The target is a bacterial DUF718 domain-containing protein, or one domain of it: MEKFANCVRCCVKEGCEEKYLEMVNSWGMAEGQERAYTVKTGDREYIFFGVWSSEESLINARSEMIGNLDSIRDLLEELSDDLGVTEPRSGFIKSSINP

The starting design is a minibinder of 94 residues: MTKEEVALLIIKAEKAGLGGDFSIYPGYSPEKLEKEDISKSNKKELKQARQILKEGLLKIYKESYKNKLKHYKNKNSLAYKLLKKIYEEIKKVL

A model of the two together, with the target as the first chain:
């Protein structure tokens, strides 16, 4: 079964980064979630990156993922005038290089 | 619309990058969502829609869409209009 990744780009409101990381670090791992990273990519800019055993395992975690993101929505800044507070992407992992 | 059709709209929005802070599929495109025809949904989309119904997730989506819409500053954008339309359809079937 091909592994699946999801990532979510967001911008955290000024003064909210500590609370944002506290909330994200408090989340448990969903069934089938193998890895979860929160990457700082710039000033108040973050990408969440999750690795899942399969696309189905991510789909089965739908309610948990929605609840987690809903819990932090008020800490996030709108990404543009036409976007909400998150920009998600997902897809199959087609290449994996490990030590 | 039926509950299944509303669940299919939610799936299409997720595939267009609008439906979820949690998106299963690539890229942001409100224009792609606007052009979707739920009567031509594939087997994978139907399976997911039925799973949403089986798990009782429409009530969760109702609250999630309400919260999402509050965080849009531009209420004239295509993205906002499409999401608001889906939210109203969720309310109608619940």
């Amino acid at each position: 079964m091909e592994k699946f990744a999801n990532c979510v780009r967001c911008c955290v409101k000024e003064g909210c980064e500590e609370k944002y990381l506290e909330m994200v670090n408090s989340w448990g791992m969903a069934e089938g979630q193998e890895r979860a990273y929160t990457v700082k990519t710039g000033d108040r800019e973050y990408i969440f990156f999750g690795v899942w055993s399969s696309e189905e395992s991510l789909i089965n975690a739908r309610s948990e993922m929605i609840g987690n993101l809903d819990s932090i929505r008020d800490l996030l800044e709108e990404l543009s005038d036409d976007l909400g507070v998150t920009e998600p992407r997902s897809g199959f992992i087609k290449s994996s290089i490990n030590p | 619309m039926t509950k299944e059709e509303v669940a299919l709209l939610i799936i299409k929005a997720e595939k267009a990058g609008l439906g979820g802070d949690f998106s299963i599929y690539p890229g942001y495109s409100p224009e792609k969502l606007e052009k979707e025809d739920i009567s031509k949904s594939n087997k994978k989309e139907l399976k997911q829609a039925r799973q949403i119904l089986k798990e009782g997730l429409l009530k969760i989506y109702k609250e999630s869409y309400k919260n999402k819409l509050k965080h849009y500053k531009n209420k004239n954008s295509l993205a906002y209009k499409l999401l608001k339309k889906i939210y109203e359809e969720i309310k109608k079937v619940l």

The site spans helices, strands and a loop of the target. Its helices offer hydrophobic Leu58, Ile59, Met65 and Ile66 among charged Glu55, Arg62, Asp70, Arg73 and Asp74, and are met by the binder's third and fourth helices. A binder loop around Phe22 touches both the helical surface and the target strand bearing Ser90, while binder residues 72 to 77 lie along the target's acidic loop, around Glu78 and Asp81.

All structures and outcomes here are computed predictions, not laboratory measurements. Each trial makes replacements in the baseline, the best design so far.

## Trial 1: G27D/Q48E

In the G27D/Q48E variant, the binder's predicted hold on the target is stronger. Binder Gln48 lay against target Ile59 and hydrogen-bonded to Arg62; Glu48 only grazes them, and the new Asp27 has no lasting contact. Binder Tyr72 and Asn74 gain contacts with the acidic loop. A negative charge near target Arg62 may help, but neither replacement is tested alone. Both enter the baseline.

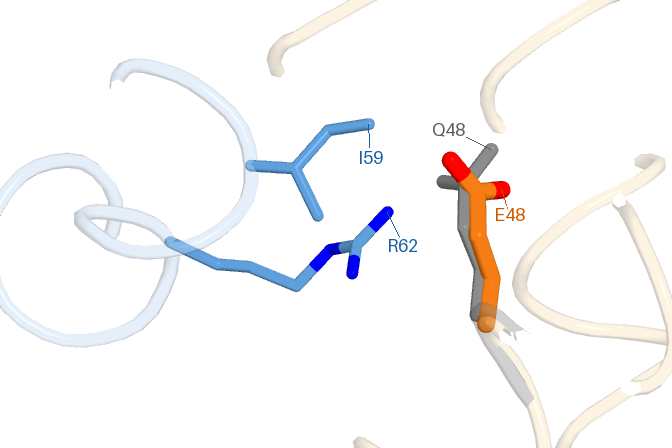
Q48E beside target Ile59 and Arg62, with the old side chain gray, the new one orange and target residues blue. Only one of the repeated predictions is pictured each time, with dashes for its possible hydrogen bonds; the text follows the consensus of the predictions, so the two can differ.

## Trial 2: D21H/K68R

Modelling D21H/K68R suggests better binding to the target. Binder loop residue 21 trades a salt bridge with target Arg73 for packing against Met65 and Ile66, a hydrophobic patch that may suit a ring better than a carboxylate. Binder Arg68 rests against target Arg73 as the lysine did, despite their like charges. The credit cannot be divided, and both replacements are kept.

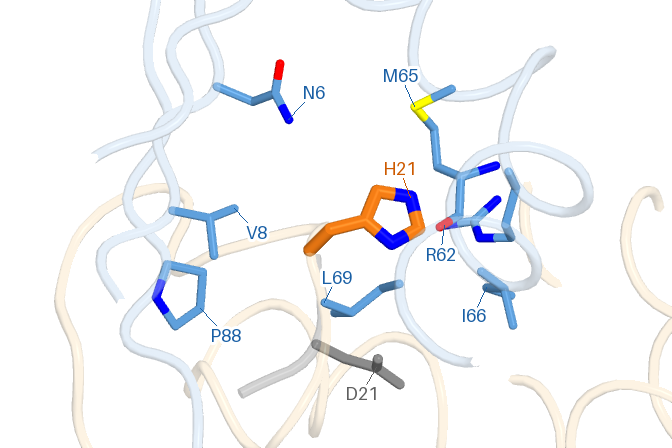
D21H with nearby target residues, including Met65, Ile66 and Leu69.

## Trial 3: Y28I/A79V

With Y28I/A79V, the predicted affinity of the binder falls sharply. Binder Tyr28 leaned on target Leu83, whereas Ile28 finds no steady partner. The binder also shifts, so that its residue 79, in the fifth helix, meets target Ile59 instead of Asp82. Either the lost ring or the bulkier valine could be responsible.

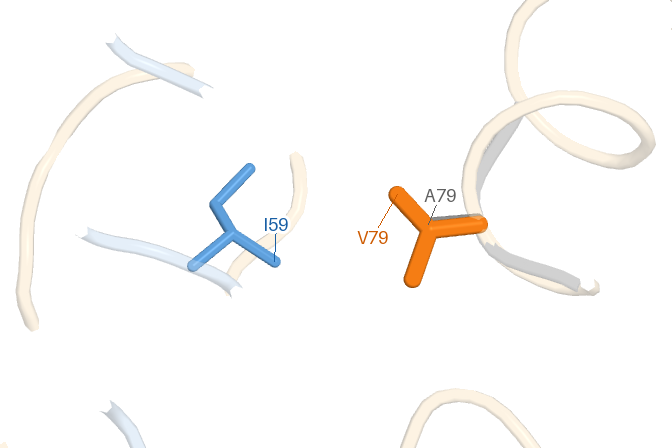
A79V near target Ile59, with the old binder laid onto the new pose.

## Trial 4: S23L

Computed against the baseline, S23L comes out about flat for binding. Binder Ser23 sat against target Pro88, while leucine merely brushes target Phe4 and Ser90. The added hydrophobic surface seems to find no pocket to fill, and serine stays.

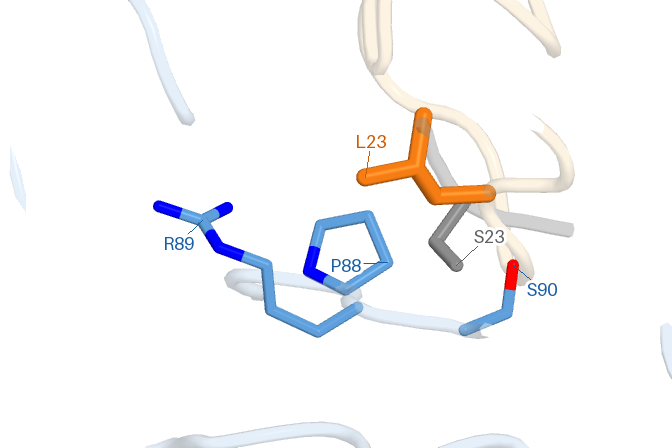
S23L beside target Pro88, Arg89 and Ser90.

## Trial 5: H21F/K44M

In comparison to the baseline, the binder carrying H21F/K44M shows essentially no change in predicted affinity. Phe21 keeps the contact with target Met65 and reaches Leu69 in place of Ile66. In the binder's third helix, Met44 gives up the lysine's salt bridge to target Glu55. The effects may each be small, or may cancel; neither replacement is kept.

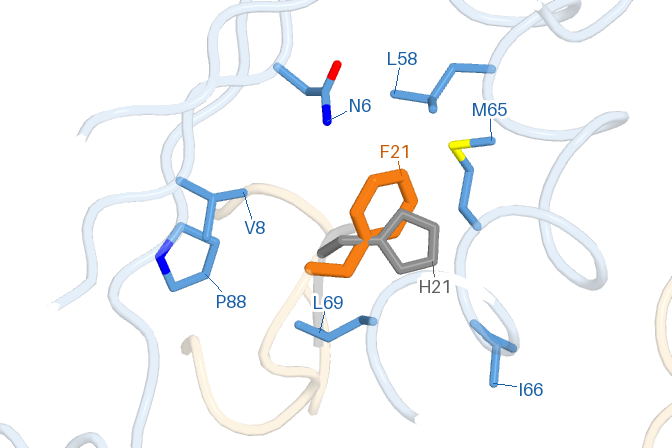
H21F among target residues including Met65, Ile66 and Leu69.

## Trial 6: S64M/H71R

In the S64M/H71R variant, the modelled hold on the target is far weaker. Both positions lie in the binder's fourth helix, where Ser64 hydrogen-bonded to target Asp70, and His71 to target Asp74 while touching Arg73 and Val85. The variant cannot be placed reliably, so its new contacts are unknown.

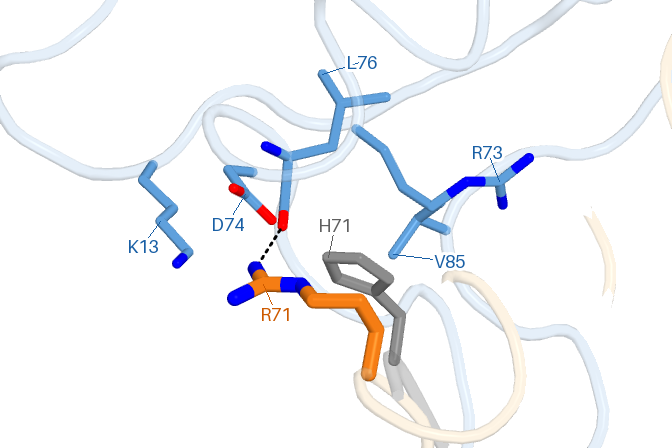
H71R with target residues including Arg73, Asp74 and Val85.

## Trial 7: S64M

Modelling S64M alone suggests much poorer binding. Again no dependable arrangement emerges, so this replacement is damaging by itself, and the effect of H71R remains open. Methionine cannot reproduce the serine's hydrogen bond to target Asp70, and may also be too long for the space.

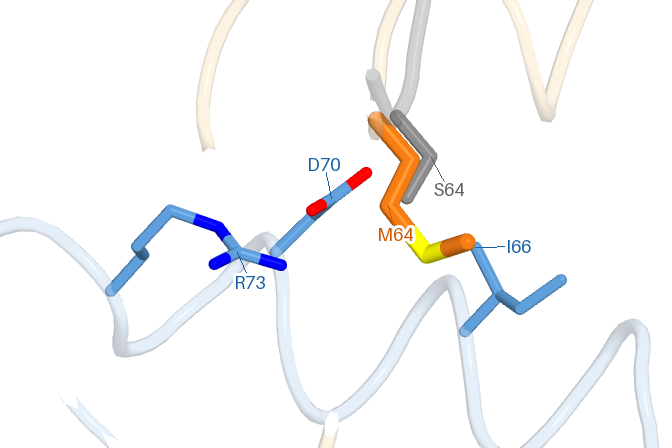
S64M near target Ile66, Asp70 and Arg73.

## Trial 8: K44A/E48N

With K44A/E48N, the expected affinity stays about where it was. In the current baseline, binder Glu48 touches target Ile59 and forms a salt bridge with Arg62; Asn48 hydrogen-bonds to that arginine instead. Binder Ala44 loses the bridge to target Glu55, which again looks dispensable, perhaps because water competes well for such charges. The baseline is unchanged.

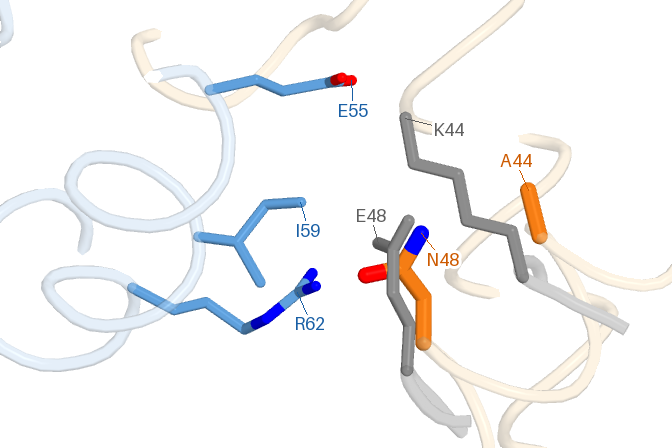
E48N and K44A with target Glu55, Ile59 and Arg62.

## Trial 9: I24G

Computed against the baseline, I24G is positive for binding. Binder Ile24 hardly reached target Ser90, but Gly24 hydrogen-bonds to it, backbone to backbone. Nearby, the backbone of binder Gly20 now bonds to target Arg73 and Leu83, and that of binder His21 to target Thr86, although His21 leaves the hydrophobic patch. Glycine's small size and flexibility probably let the loop settle closer. It joins the baseline.

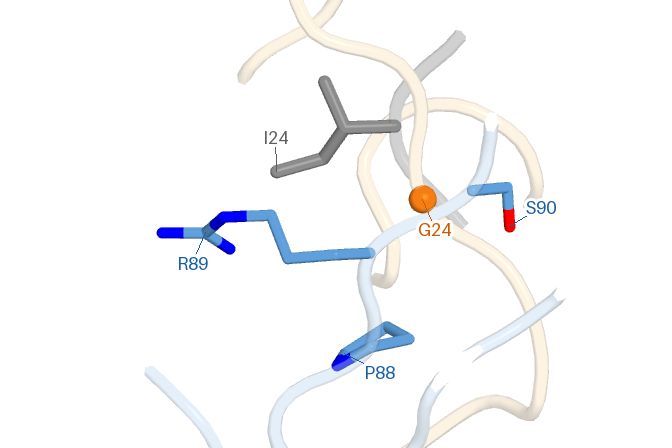
I24G alongside target Pro88, Arg89 and Ser90.

## Trial 10: G24L/Y72F

Compared with the baseline, the binder carrying G24L/Y72F shows a loss of predicted affinity. Leu24 packs against target Phe4 and Ile59, but the backbone bonds that came with glycine disappear. Binder Phe72, lacking the tyrosine hydroxyl, still touches target Gly84 but no longer Asp81. The new packing apparently fails to repay these losses, though either replacement could be at fault.

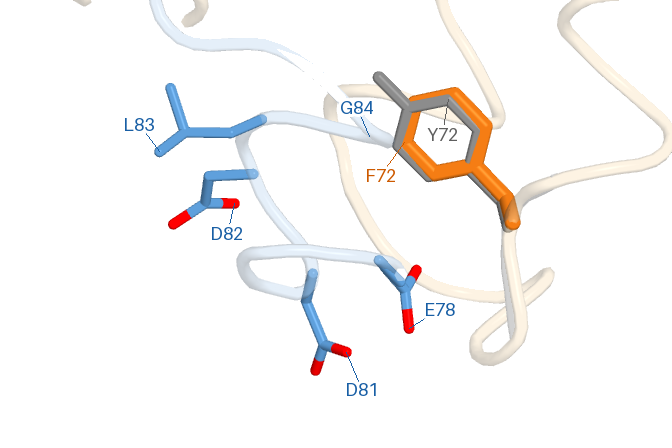
Y72F beside target loop residues including Asp81 and Gly84.

## Trial 11: G24W/H71K

In the G24W/H71K variant, the predicted hold is much weaker. No trustworthy complex results, so we can reason only from the old contacts. Tryptophan may crowd the binder loop away from target Ser90, and flexible lysine may substitute poorly for the histidine ring among target Arg73, Asp74 and Val85.

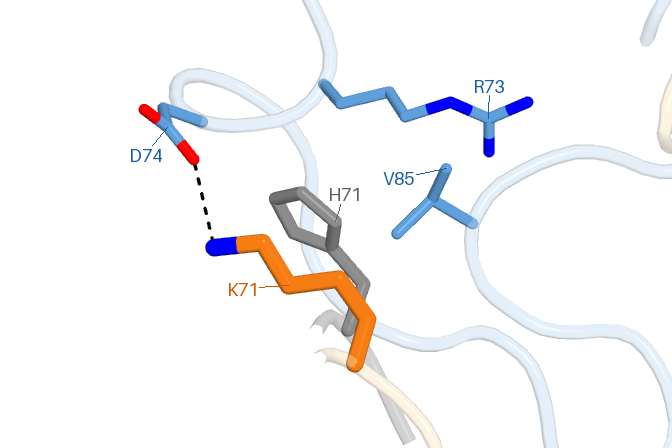
H71K with target Arg73, Asp74 and Val85.

## Trial 12: N67F/N74H

Modelling N67F/N74H suggests poorer binding. In the binder's fourth helix, Phe67 exchanges a hydrogen bond to the backbone of target Asp70 for packing on Asp70 and Arg73. Binder His74 bonds to target Asp81, as the asparagine did, and adds Glu78. Elsewhere, binder Gly20 and His71 lose touch with target Leu83 and Val85, respectively, so local gains may be costing the wider fit.

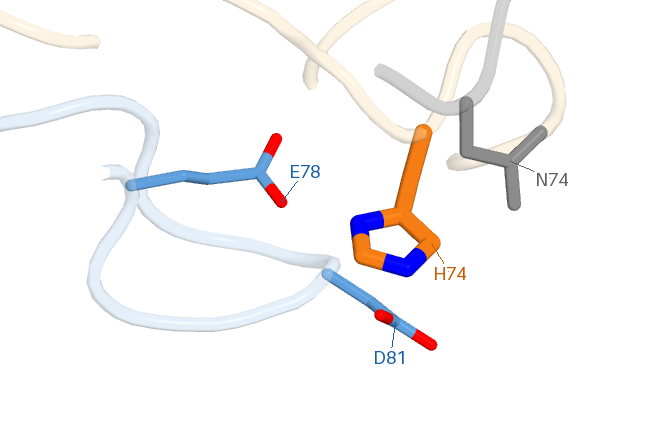
N74H next to target Glu78 and Asp81.

## Trial 13: Y72H

With Y72H, the computed affinity falls. Binder Tyr72 lay against target Asp81 and Gly84; histidine lies against Leu83 and Gly84 and bonds to the latter's backbone. Binder Gly19 and Gly20 lose their bonds to target Arg73, and Gly20 its bond to target Leu83. That loop finds other partners, but its rearrangement plausibly explains the cost.

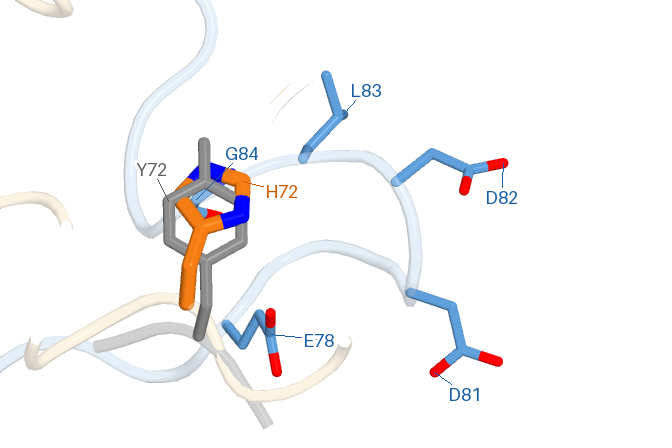
Y72H with target residues including Asp81, Leu83 and Gly84.

## Trial 14: P26A/K73F

Computed against the baseline, P26A/K73F is strongly negative for binding. Binder residue 73 still touches target Glu78 but loses its backbone hydrogen bond there, while residue 26 remains marginal. The binder shifts and its Gly19 and Gly20 lose their backbone bonds, though its Asp27 gains a salt bridge to target Arg89. Removing proline may loosen the loop, but the replacements are not separated.

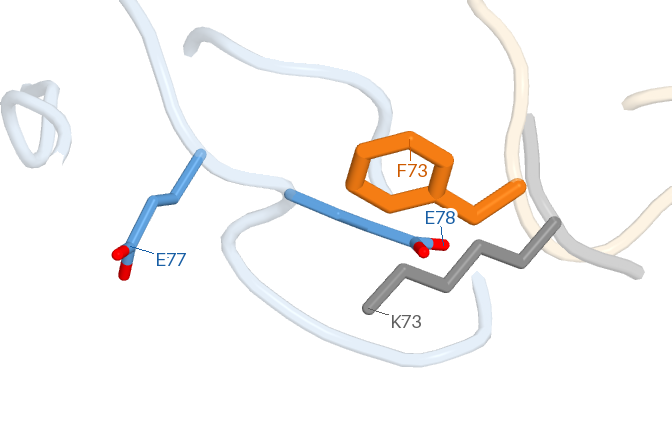
K73F beside target Glu77 and Glu78.

## Trial 15: H71E

Relative to the baseline, the binder carrying H71E shows a large loss of predicted affinity. Glu71 makes a salt bridge with target Arg73 and bonds to the backbone of Val85, but forfeits the histidine's bond to target Asp74. Backbone bonds from binder Gly20 and His21 are also rearranged. An acid may be unwelcome near Asp74, or may draw Arg73 away from the binder loop.

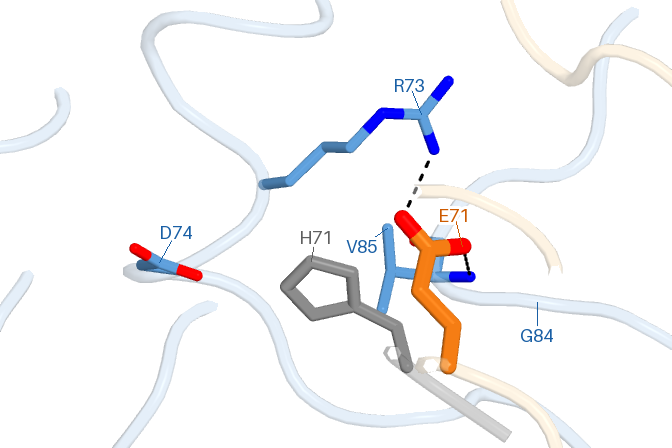
H71E among target Arg73, Asp74, Gly84 and Val85.

## Trial 16: Q51K

In the Q51K variant, the binder's expected hold is far weaker. Lys51, in the third helix, hydrogen-bonds to target Asn60 as glutamine did and adds packing there. Yet the binder moves, and its Gly19 and Gly20 lose their backbone bonds. The local contacts do not explain why.

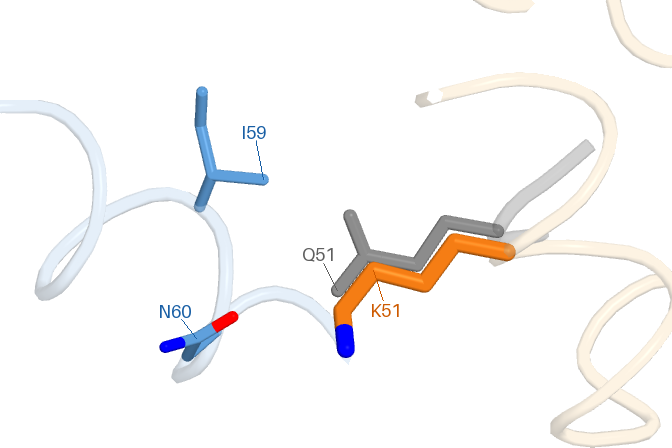
Q51K near target Ile59 and Asn60.

## Trial 17: S23N/R68E

Modelling S23N/R68E suggests much poorer binding. Binder Asn23, like serine, only skims the target. Binder Glu68 turns a like-charge pairing with target Arg73 into a salt bridge, but binder Gly20 loses its bonds to target Arg73 and Leu83, and His21 its bond to target Thr86. As with H71E, an acid may compete with the loop for Arg73, although R68E is not isolated.

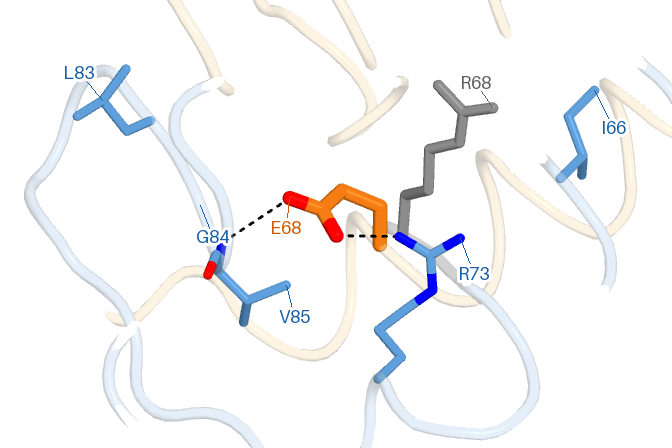
R68E with target residues including Arg73, Leu83 and Val85.

## Trial 18: S23I/K44I

With S23I/K44I, the predicted affinity drops. Binder Ile23 gains packing on target Leu58, while Ile44 loses the salt bridge to target Glu55. Binder Tyr25 also stops packing on that glutamate, and binder Glu31 approaches the like-charged target Asp82. Since earlier variants tolerate losing the bridge, these indirect changes may matter more.

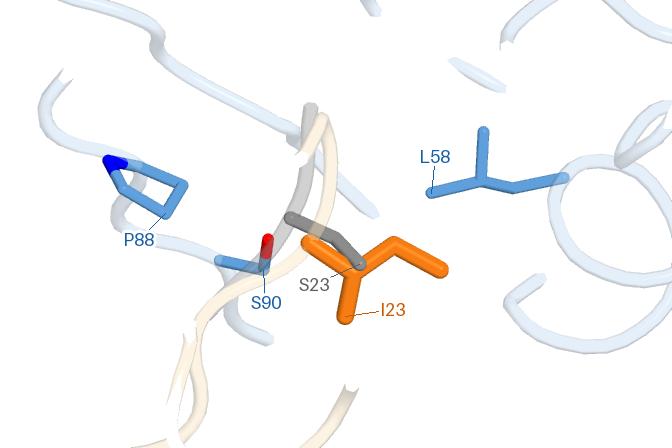
S23I beside target Leu58, Pro88 and Ser90.

## Trial 19: Q51W/S64E

Computed against the baseline, Q51W/S64E is strongly negative for binding. Binder Gln51 and Ser64 hydrogen-bonded to target Asn60 and Asp70, respectively, and the variant has no reliable placement. Glutamate would put extra bulk and a like charge beside Asp70, consistent with a need for a small polar residue at 64, but the large tryptophan may contribute too.

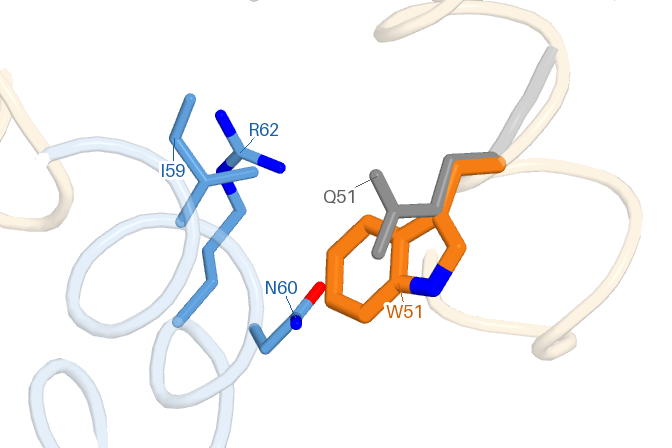
Q51W near target Ile59, Asn60 and Arg62, with the variant laid onto the earlier design's pose.

## The resulting design

The best design carries D21H/I24G/G27D/Q48E/K68R, from trials 1, 2 and 9. Its interface is modelled with confidence, and it is predicted to bind far better than the start.

Its sequence is: MTKEEVALLIIKAEKAGLGGHFSGYPDYSPEKLEKEDISKSNKKELKEARQILKEGLLKIYKESYKNRLKHYKNKNSLAYKLLKKIYEEIKKVL

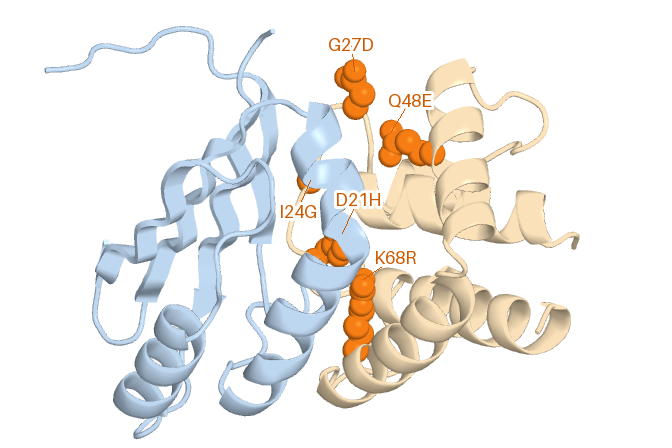
The final complex, with the target pale blue, the binder pale orange and side chains that differ from the start as orange spheres.

The predictions favor a binder loop at positions 19 to 24 that hydrogen-bonds through its backbone to target Asn6, Arg73, Leu83, Thr86 and Ser90. Glycine suits position 24, while Phe22, never varied, supplies an aromatic ring against target Leu58, Arg62, Met65 and Ile66. Enlarging binder Ser23 brings no benefit in the variants tried.

Along the binder's helices, they favor polar partners: Gln51 for target Asn60, a small Ser64 for target Asp70, and His71 for target Asp74. Binder Tyr72 is preferred against the acidic loop. Binder position 48 appears to accept glutamate or asparagine opposite target Arg62, and the salt bridge from binder Lys44 seems optional.

They argue against bulk at binder positions 24 and 64, lysine at 51, histidine at 72, and an acid at 71 or, less certainly, 68. On this target, a new side-chain contact is generally a poor trade when the binder loop's backbone hydrogen bonds are lost with it.